A phenylalanine at the end of a helix, just before a short tryptophan-bearing loop, is the landmark of this site on formate dehydrogenase from Methylophaga aminisulfidivorans. Basic residues lie nearby, and a second helix offers methionine and isoleucine side chains. The binder was an antibody Fv. All structures and binding effects described here were computed, and none was measured.

Target sequence: MSLNQVETLVKMLNQITANNTAYETNEAAERVANHITRFWARSMKEDLQEYVEAGGDDLSPVSEMAANIVINNMKEKTPATA

Starting Fv: VH: QVQLVQSGAEVKKPGASVKVSCKASGYNITDDNISWVRQAPGQGLEWMGVINDDGYTTYAQKLQGRVTMTTDTSTSTAYMELRSLRSDDTAVYYCARQTPADEGVWGQGTTVTVSS VL: DIQMTQSPSSLSASVGDRVTITCRASEDVYIMLSWYQQKPGKAPKLLIYAADNLETGVPSRFSGSGSGTDFTLTISSLQPEDFATYYCQQLYTGWTFGQGTKLEIK

Backbone model:
């Protein structure tokens, strides 16, 4: 996990969401989150989660919504541990 | 040291099925996506599909209905099964660890020959 | 599926030449494009990922550029070991390859 790799992930997410402006904001975020869930590796999704949870601020509002959907999906698939 | 080691060459008749294995070492196969790519003799690379860390699959449109990709996390092995084989399925089949942000590990390839 | 079109399909060049190969996507693939080198009998080798990032161990004479639908691989000064077939692959959705560019010695 490198700084260049995280910067690349953030750039990709912002570009994808910027090209979904024809949709209402919530729908755009869901479409992008579904794409990430299908095609991004678990390591990439985990890097995105770490970035968001560390207070990373370079995500657009729609990108942040999409990232949170992805993060929530990961938590639902990974059972909570006591 | 990440490695992908594939099963050996196969010779099949038309109408049969083939199942190629791809064993990961140096990491757990569920940490990344596994893509399958084939190359017919003298031809270019053809993407067949990808299986993600949750087992979700996406297949190339032309292979939809004939291909199944799976993983076995207990053995760190991915599988690709191609059914209803035709002579134009003769190719070298590769597995690869691919991500949009970094990729560099390919299996050695598995030759599948389909002949009557 | 997103179609990827490479130009040219084949190319003859001399050692020391600057070589440019292009790849065009039928839809926006953003920066999610990789370039590979393949020699006969070998698995493809990653050169460039995310449009312009050089893979570890790849010589700096290789470079990538572009975003969206139009991408370029450049070899600044061709070396004898660079004669191979080159492929682009989009990694947005459906992860399709270009048809390849065979680079031959003139």
């Amino acid at each position: 996990m490198s700084l260049n790799q995280v910067e690349t992930l953030v750039k990709m997410l912002n570009q994808i969401t910027a090209n979904n402006t024809a949709y209402e904001t919530n729908e755009a975020a869901e479409r992008v989150a579904n794409h990430i869930t299908r095609f991004w590796a678990r390591s990439m999704k985990e890097d995105l989660q770490e970035y968001v949870e560390a207070g990373g601020d370079d995500l657009s509002p729609v990108s942040e919504m999409a990232a949170n959907i992805v993060i929530n999906n990961m938590k639902e698939k990974t059972p909570a541990t006591a | 040291q990440v490695q992908l080691v594939q099963s050996g060459a196969e010779v099949k008749k038309p109408g049969a099925s083939v199942k190629v294995s791809c064993k990961a070492s140096g990491y757990n196969i569920t940490d990344d996506n596994i893509s399958w790519v084939r190359q017919a003799p003298g031809q270019g690379l053809e993407w067949m599909g990808v299986i993600n860390d949750d087992g979700y699959t996406t297949y190339a449109q032309k292979l939809q209905g004939r291909v199944t990709m799976t993983t076995d996390t207990s053995t760190s092995t991915a599988y690709m099964e191609l059914r209803s084989l035709r002579s134009d399925d003769t190719a070298v089949y590769y597995c690869a660890r691919q991500t949009p942000a970094d990729e560099g590990v390919w299996g050695q390839g598995t030759t599948v020959t389909v002949s009557s | 599926d997103i179609q990827m079109t490479q130009s040219p399909s084949s190319l003859s060049a001399s050692v020391g030449d600057r070589v440019t190969i292009t790849c065009r996507a039928s839809e926006d693939v953003y920066i999610m494009l990789s370039w590979y080198q393949q020699k006969p009998g070998k698995a493809p080798k990653l050169l460039i990922y995310a449009a312009d990032n050089l893979e570890t161990g790849v010589p700096s004479r290789f470079s990538g550029s572009g975003s969206g639908t139009d991408f370029t691989l450049t070899i600044s000064s061709l070396q004898p070991e660079d004669f191979a077939t080159y492929y682009c692959q989009q990694l947005y959705t459906g992860w399709t390859f270009g048809q390849g560019t065979k680079l031959e010695i003139k």

Numbering runs sequentially along each chain. Binder residues are marked VH or VL, and unmarked residues belong to the target. In the starting model, VH CDR-H1 and CDR-H2 faced the stretch from T37 to K45, VL CDR-L1 lay along the helix from K11 to N19, and VL CDR-L3 met I16, H35 and the landmark F39. Each design was made from the running best and compared with it.

## Design 1: VL M32S

VL M32S, in CDR-L1, left predicted binding unchanged. The methionine had packed against M12 and I16, whereas serine only grazed M12. VH N33 also lost contact with A41, but VL D52 gained a salt bridge to K11, which may have offset the lost packing. The starting design remained the running best.

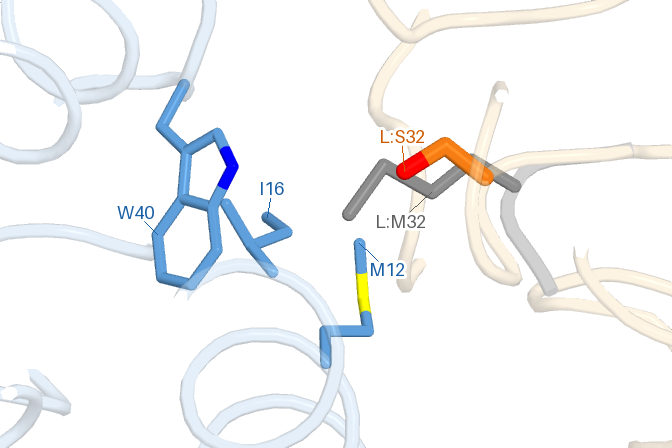
VL M32S near M12, I16 and W40, with the old side chain gray, the new one orange and target residues blue. Each close-up shows one of several predicted models, with close polar atoms joined by dashes; the text follows the consensus of the predictions, so the two can differ.

## Design 2: VH D54E

The CDR-H2 mutation VH D54E ranked about the same and was not kept. Aspartate had both packed against K77 and formed a salt bridge with it. The longer glutamate retained only the packing, and VH N33 again lost A41. The salt bridge apparently contributed little.

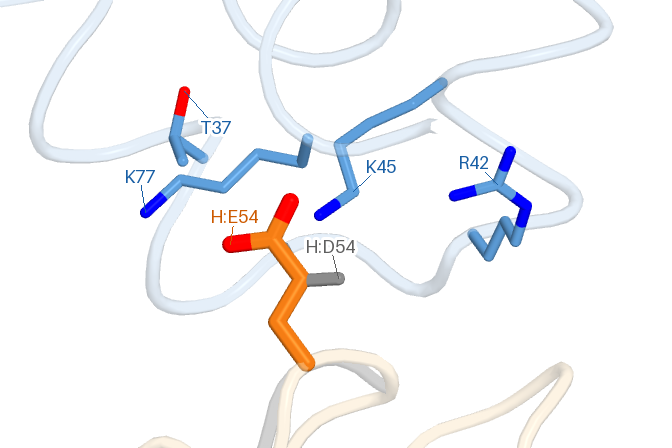
VH D54E with T37, R42, K45 and K77.

## Design 3: VH N52D and VH T58N

Together, VH N52D and VH T58N brought neither a predicted gain nor a loss. VH D52 lacked the asparagine's hydrogen bond to the T37 backbone, while VH N58 stayed against F39 without the threonine's bond to R38. The salt bridge from VH D53 to K45 also disappeared. The contacts do not explain why these CDR-H2 losses were tolerated, and neither mutation was retained.

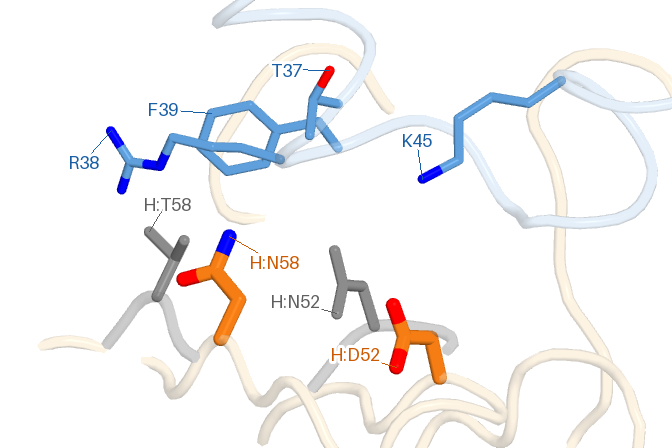
VH N52D and VH T58N beside T37, R38, F39 and K45.

## Design 4: VH D31S

VH D31S was predicted to be harmless but was not adopted. The CDR-H1 aspartate had made a backbone-to-backbone hydrogen bond with S43, and serine only brushed R42 and S43. Neither that bond nor the acidic side chain appeared essential.

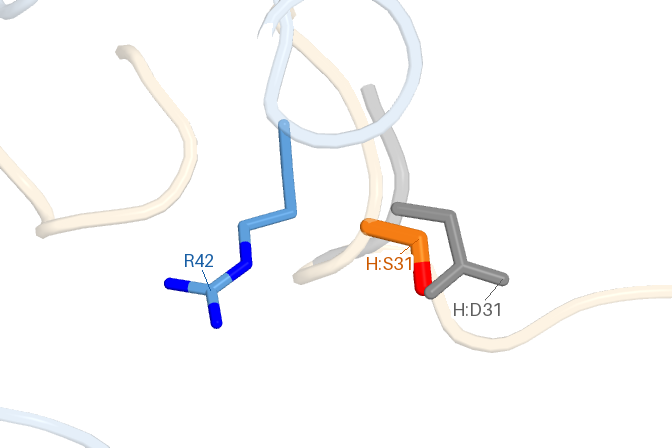
VH D31S next to R42.

## Design 5: VH D53S

With VH D53S, predicted binding was again unchanged, so the running best stood. This CDR-H2 aspartate had packed on R42 and formed salt bridges with R42 and K45, both of which serine scarcely reached. Exposed charge pairs often yield little net benefit because water solvates them well, which may have been the case here.

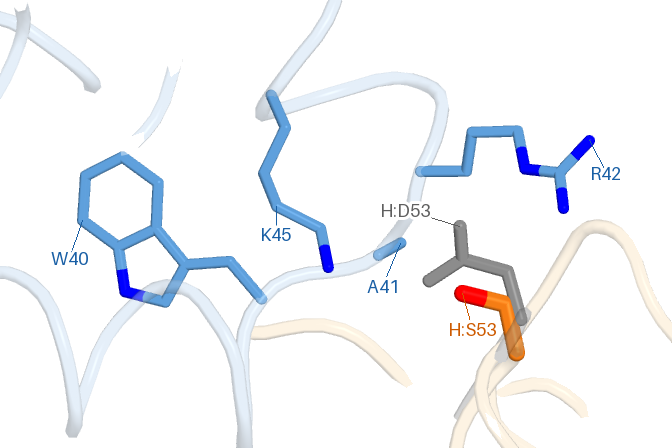
VH D53S with W40, A41, R42 and K45.

## Design 6: VL Y92L

VL Y92L, in CDR-L3, ranked worse and was dropped. Leucine still packed on I16 and H35, as tyrosine had, and added a backbone hydrogen bond to H35. However, VL M32 lost its contact with I16. A branched aliphatic side chain may have filled this space less well than a flat ring.

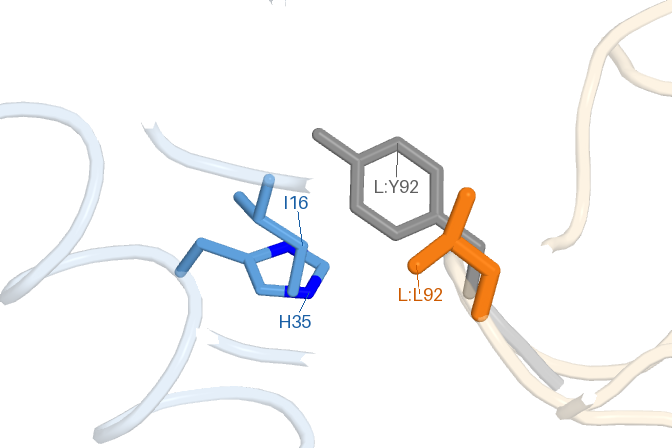
VL Y92L against I16 and H35.

## Design 7: VH N33L

VH N33L improved predicted binding and became the running best. The CDR-H1 asparagine had hydrogen-bonded to the F39 backbone and packed on A41. Leucine gave up the bond but packed against F39, W40 and A41, while VH A101 in CDR-H3 gained contact with M12. This largely nonpolar patch probably suited a hydrocarbon side chain better than an amide, which is costly to strip of water.

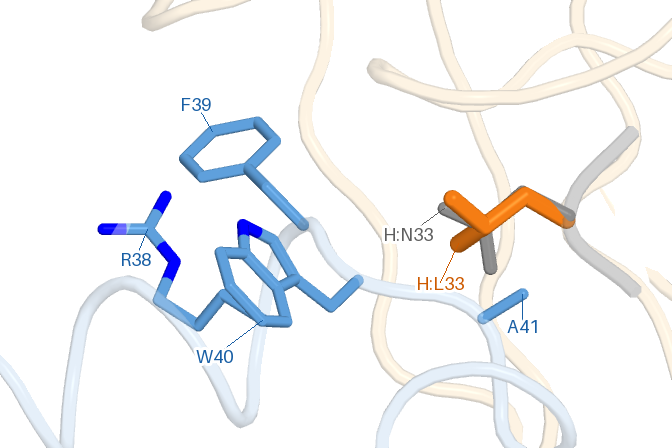
VH N33L beside R38, F39, W40 and A41.

## Design 8: VH L33V

VH L33V ranked level with the running best, and leucine stayed. Of the leucine's partners, the shorter valine kept only A41, and VH A101 lost M12. In exchange, VL M32 reached W40, VH D54 packed on K77 and VH N52 bonded to the R38 backbone. Nonpolar character may have mattered more than exact size, with neighbours making up the difference.

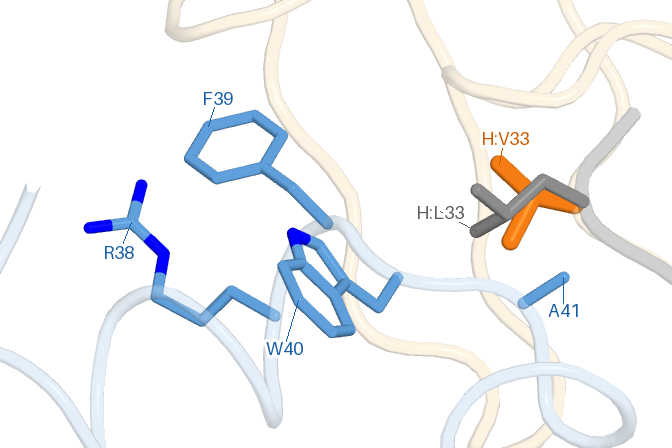
VH L33V with R38, F39, W40 and A41.

## Design 9: VL L54F

VL L54F had no predicted effect and was set aside. Neither leucine nor phenylalanine at this CDR-L2 position made lasting contact with the target, so the ring had no partner there. A hydrogen bond appeared between VH D102 and Q5 without shifting the ranking.

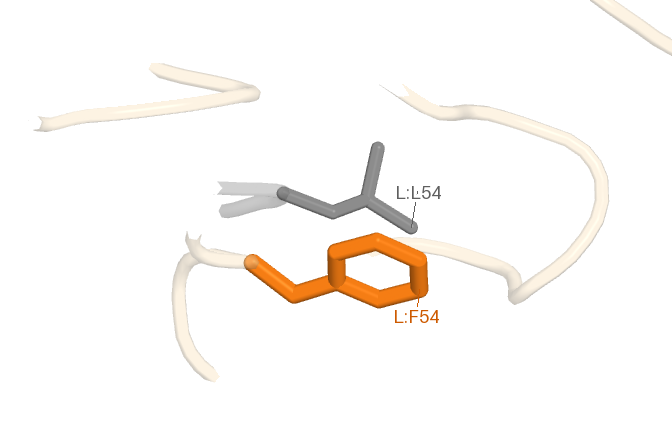
VL L54F, with no target residue close enough to be drawn.

## Design 10: VL E55M

The neighbouring mutation VL E55M was also predicted to be neutral and was not kept. It exchanged a negative charge for a nonpolar side chain, but neither residue engaged the target consistently, which probably explained the indifference.

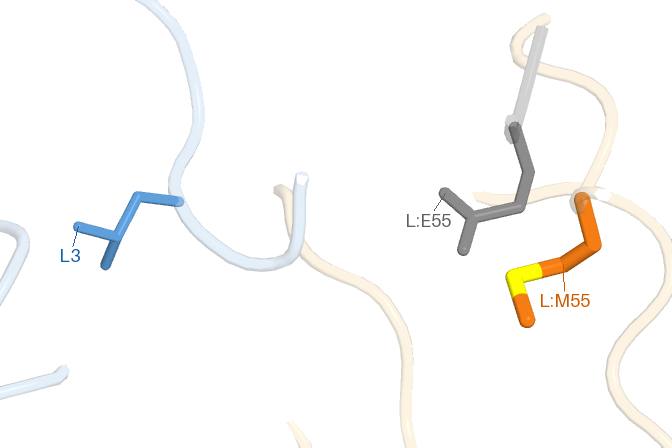
VL E55M in the vicinity of L3 of the target.

## Design 11: VL Y92S

VL Y92S was expected to hurt binding and was rejected. Serine lost the tyrosine's packing on I16 and H35, making only glancing contact with H35 and F39. VL T93 also lost F39 and VH A101 lost M12, although VH D54 gained K77. Removing the ring seemed to loosen the surrounding nonpolar interface.

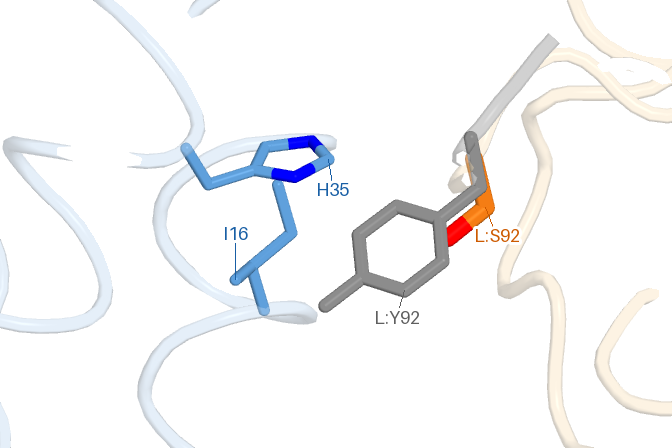
VL Y92S near I16 and H35.

## Design 12: VH D53H and VL N53R

The pairing of VH D53H with VL N53R ranked about the same and was not carried forward. Histidine traded the aspartate's salt bridges for hydrogen bonds to K45 and the R42 backbone, and packed on A41, R42 and K45. In CDR-L2, arginine bonded to T8, which asparagine had only skimmed. VH D31 gained a salt bridge to R42 and VH N52 a bond to the R38 backbone, while VH A101 lost M12. A richer polar network thus brought no net predicted gain.

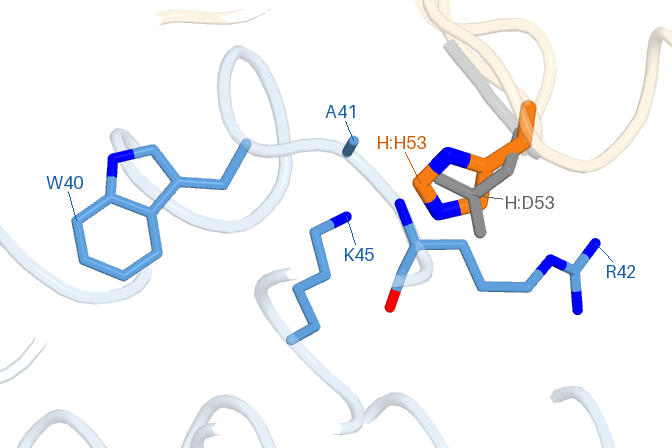
VH D53H with W40, A41, R42 and K45.

## Design 13: VH D54Y

VH D54Y gave a predicted gain and joined VH N33L in the running best. In this background the aspartate had made only marginal contact with R42, whereas tyrosine packed against T37 and K77. VH N52 and the VH T57 backbone gained hydrogen bonds to R38, although VH T99 lost M44. The broad ring probably covered surface that neither aspartate nor glutamate could, and it may have helped seat CDR-H2.

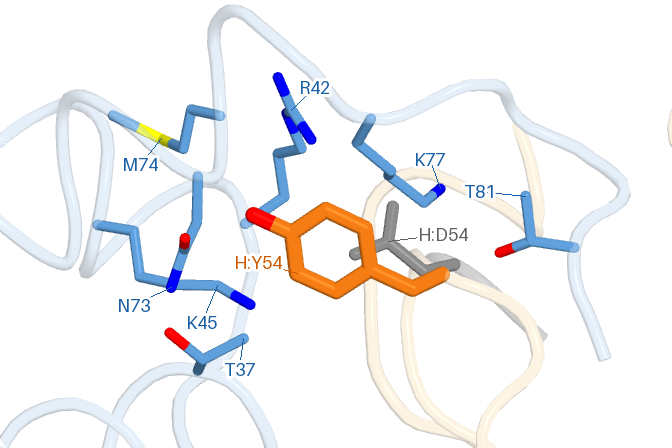
VH D54Y among T37, R42, K45, N73, M74, K77 and T81.

## Design 14: VL Y30F

Predicted binding was unchanged by VL Y30F, and tyrosine was retained. Phenylalanine preserved the CDR-L1 packing on Q15, I16 and N19 but could not form the hydrogen bond that tyrosine had been making to N19. The hydroxyl appeared dispensable.

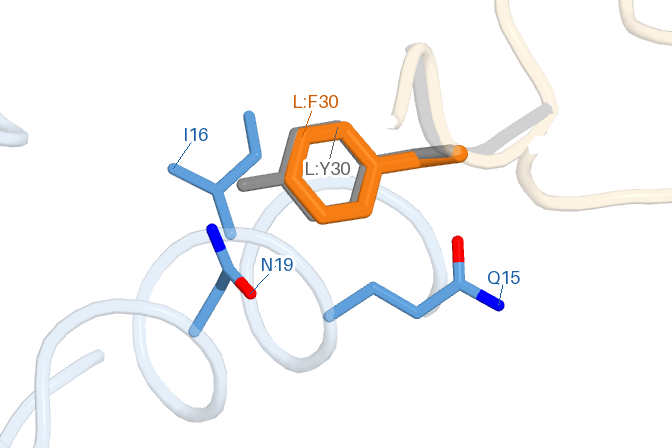
VL Y30F along Q15, I16 and N19.

## Design 15: VL Y92F

VL Y92F was predicted to be harmless, and the running best stayed as it was. Phenylalanine packed on I16 and H35 just as tyrosine had, and elsewhere VH T73 bonded to the T81 backbone. Set beside the predicted losses with leucine and serine, this pointed to the aromatic ring as the important feature.

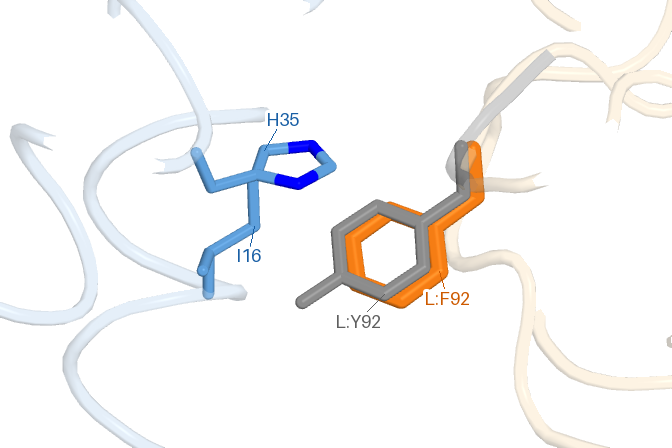
VL Y92F against I16 and H35.

## Design 16: VH L33N

The reversion VH L33N reduced predicted binding, so leucine remained. Asparagine recovered its hydrogen bond to the F39 backbone but surrendered the packing on F39, W40 and A41. A new contact between VH D32 and A41 did not compensate. The apparent preference for a nonpolar residue therefore held with VH Y54 present.

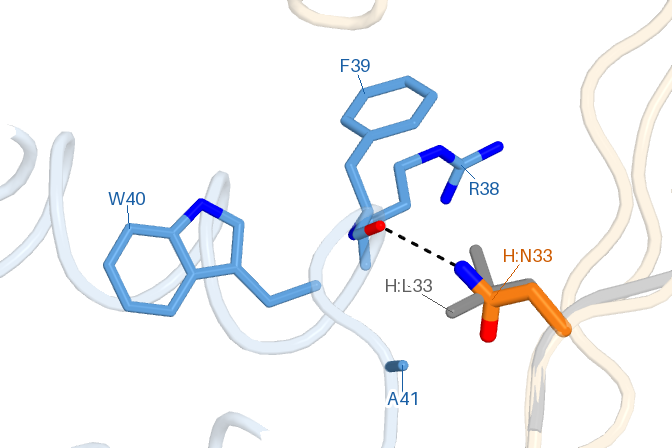
VH L33N beside R38, F39, W40 and A41.

## Design 17: VH N52G

VH N52G was predicted to be harmful and was discarded. Asparagine had packed on R38 and bonded to the backbones of T37 and R38, while glycine held no stable contact. New interactions of VH D31 with R42, VH D53 with K45 and VH Y56 with T37 did not rescue it. Aspartate had also lost target contact in design 3, a different background, without penalty. Glycine may therefore have hurt partly by leaving a gap or making CDR-H2 more flexible.

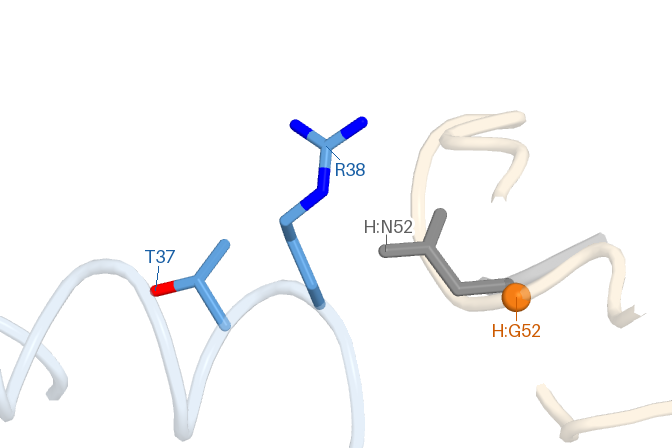
VH N52G next to T37 and R38.

## Design 18: VL Y30G and VL N53K

Combining VL Y30G with VL N53K ranked better and gave a new running best. Glycine lost the tyrosine's packing on Q15, I16 and N19 and its bond to N19, retaining only a light touch on Q15. Lysine lost the asparagine's hydrogen bond to N4 and merely grazed N4 and T8. Meanwhile, the VL D28 backbone bonded to N19, and VL I31 gained packing and a backbone hydrogen bond with Q15. Removing the ring may have let CDR-L1 settle closer to the helix, but neither mutation was tested alone, so the gain belonged to the pair.

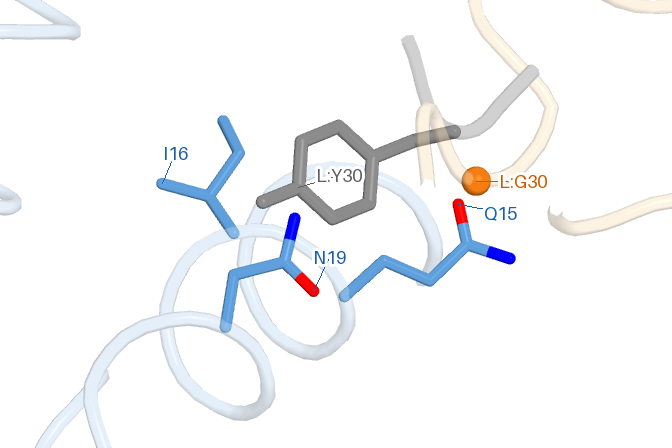
VL Y30G along Q15, I16 and N19.

## What the predictions favor

The best design overall carried VH N33L, VH D54Y, VL Y30G and VL N53K. It ranked far better than the start, and its interface was predicted with confidence.

Final Fv: VH: QVQLVQSGAEVKKPGASVKVSCKASGYNITDDLISWVRQAPGQGLEWMGVINDYGYTTYAQKLQGRVTMTTDTSTSTAYMELRSLRSDDTAVYYCARQTPADEGVWGQGTTVTVSS VL: DIQMTQSPSSLSASVGDRVTITCRASEDVGIMLSWYQQKPGKAPKLLIYAADKLETGVPSRFSGSGSGTDFTLTISSLQPEDFATYYCQQLYTGWTFGQGTKLEIK

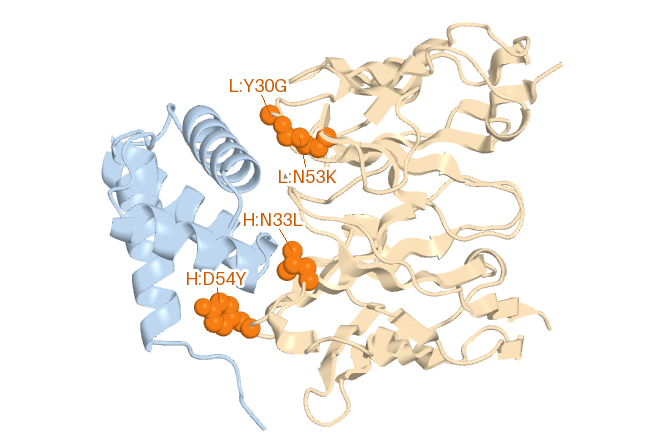
The whole final complex, with the target pale blue, the binder pale orange and side chains that differ from the start as orange spheres.

In this model, F39 was surrounded by VH L33, VH V50, VH T58, VL T93 and VL W95. VH P100 and VH A101 covered M12 and M44, while VL M32 packed on M12 and I16. Of these binder positions, only VH 33 and VL 32 were varied alone, and the latter tolerated serine.

The predictions favor a nonpolar side chain at VH 33, leucine or valine, facing the F39 to A41 patch. They favor an aromatic ring at VL 92 against I16 and H35, and tyrosine over an acid at VH 54 against T37 and K77. Asparagine at VH 52 is worth keeping for its bonds to the T37 and R38 backbones. On the Q15 and N19 side, they favor VL G30 together with VL K53, with the CDR-L1 backbone bonding to the helix.

The substitutions to avoid, on these predictions, are asparagine at VH 33, glycine at VH 52, and leucine or serine at VL 92. Salt bridges to R42, K45 and K77 appeared expendable, and mutations at VL 54 and VL 55, which lacked lasting target contact, brought no predicted benefit.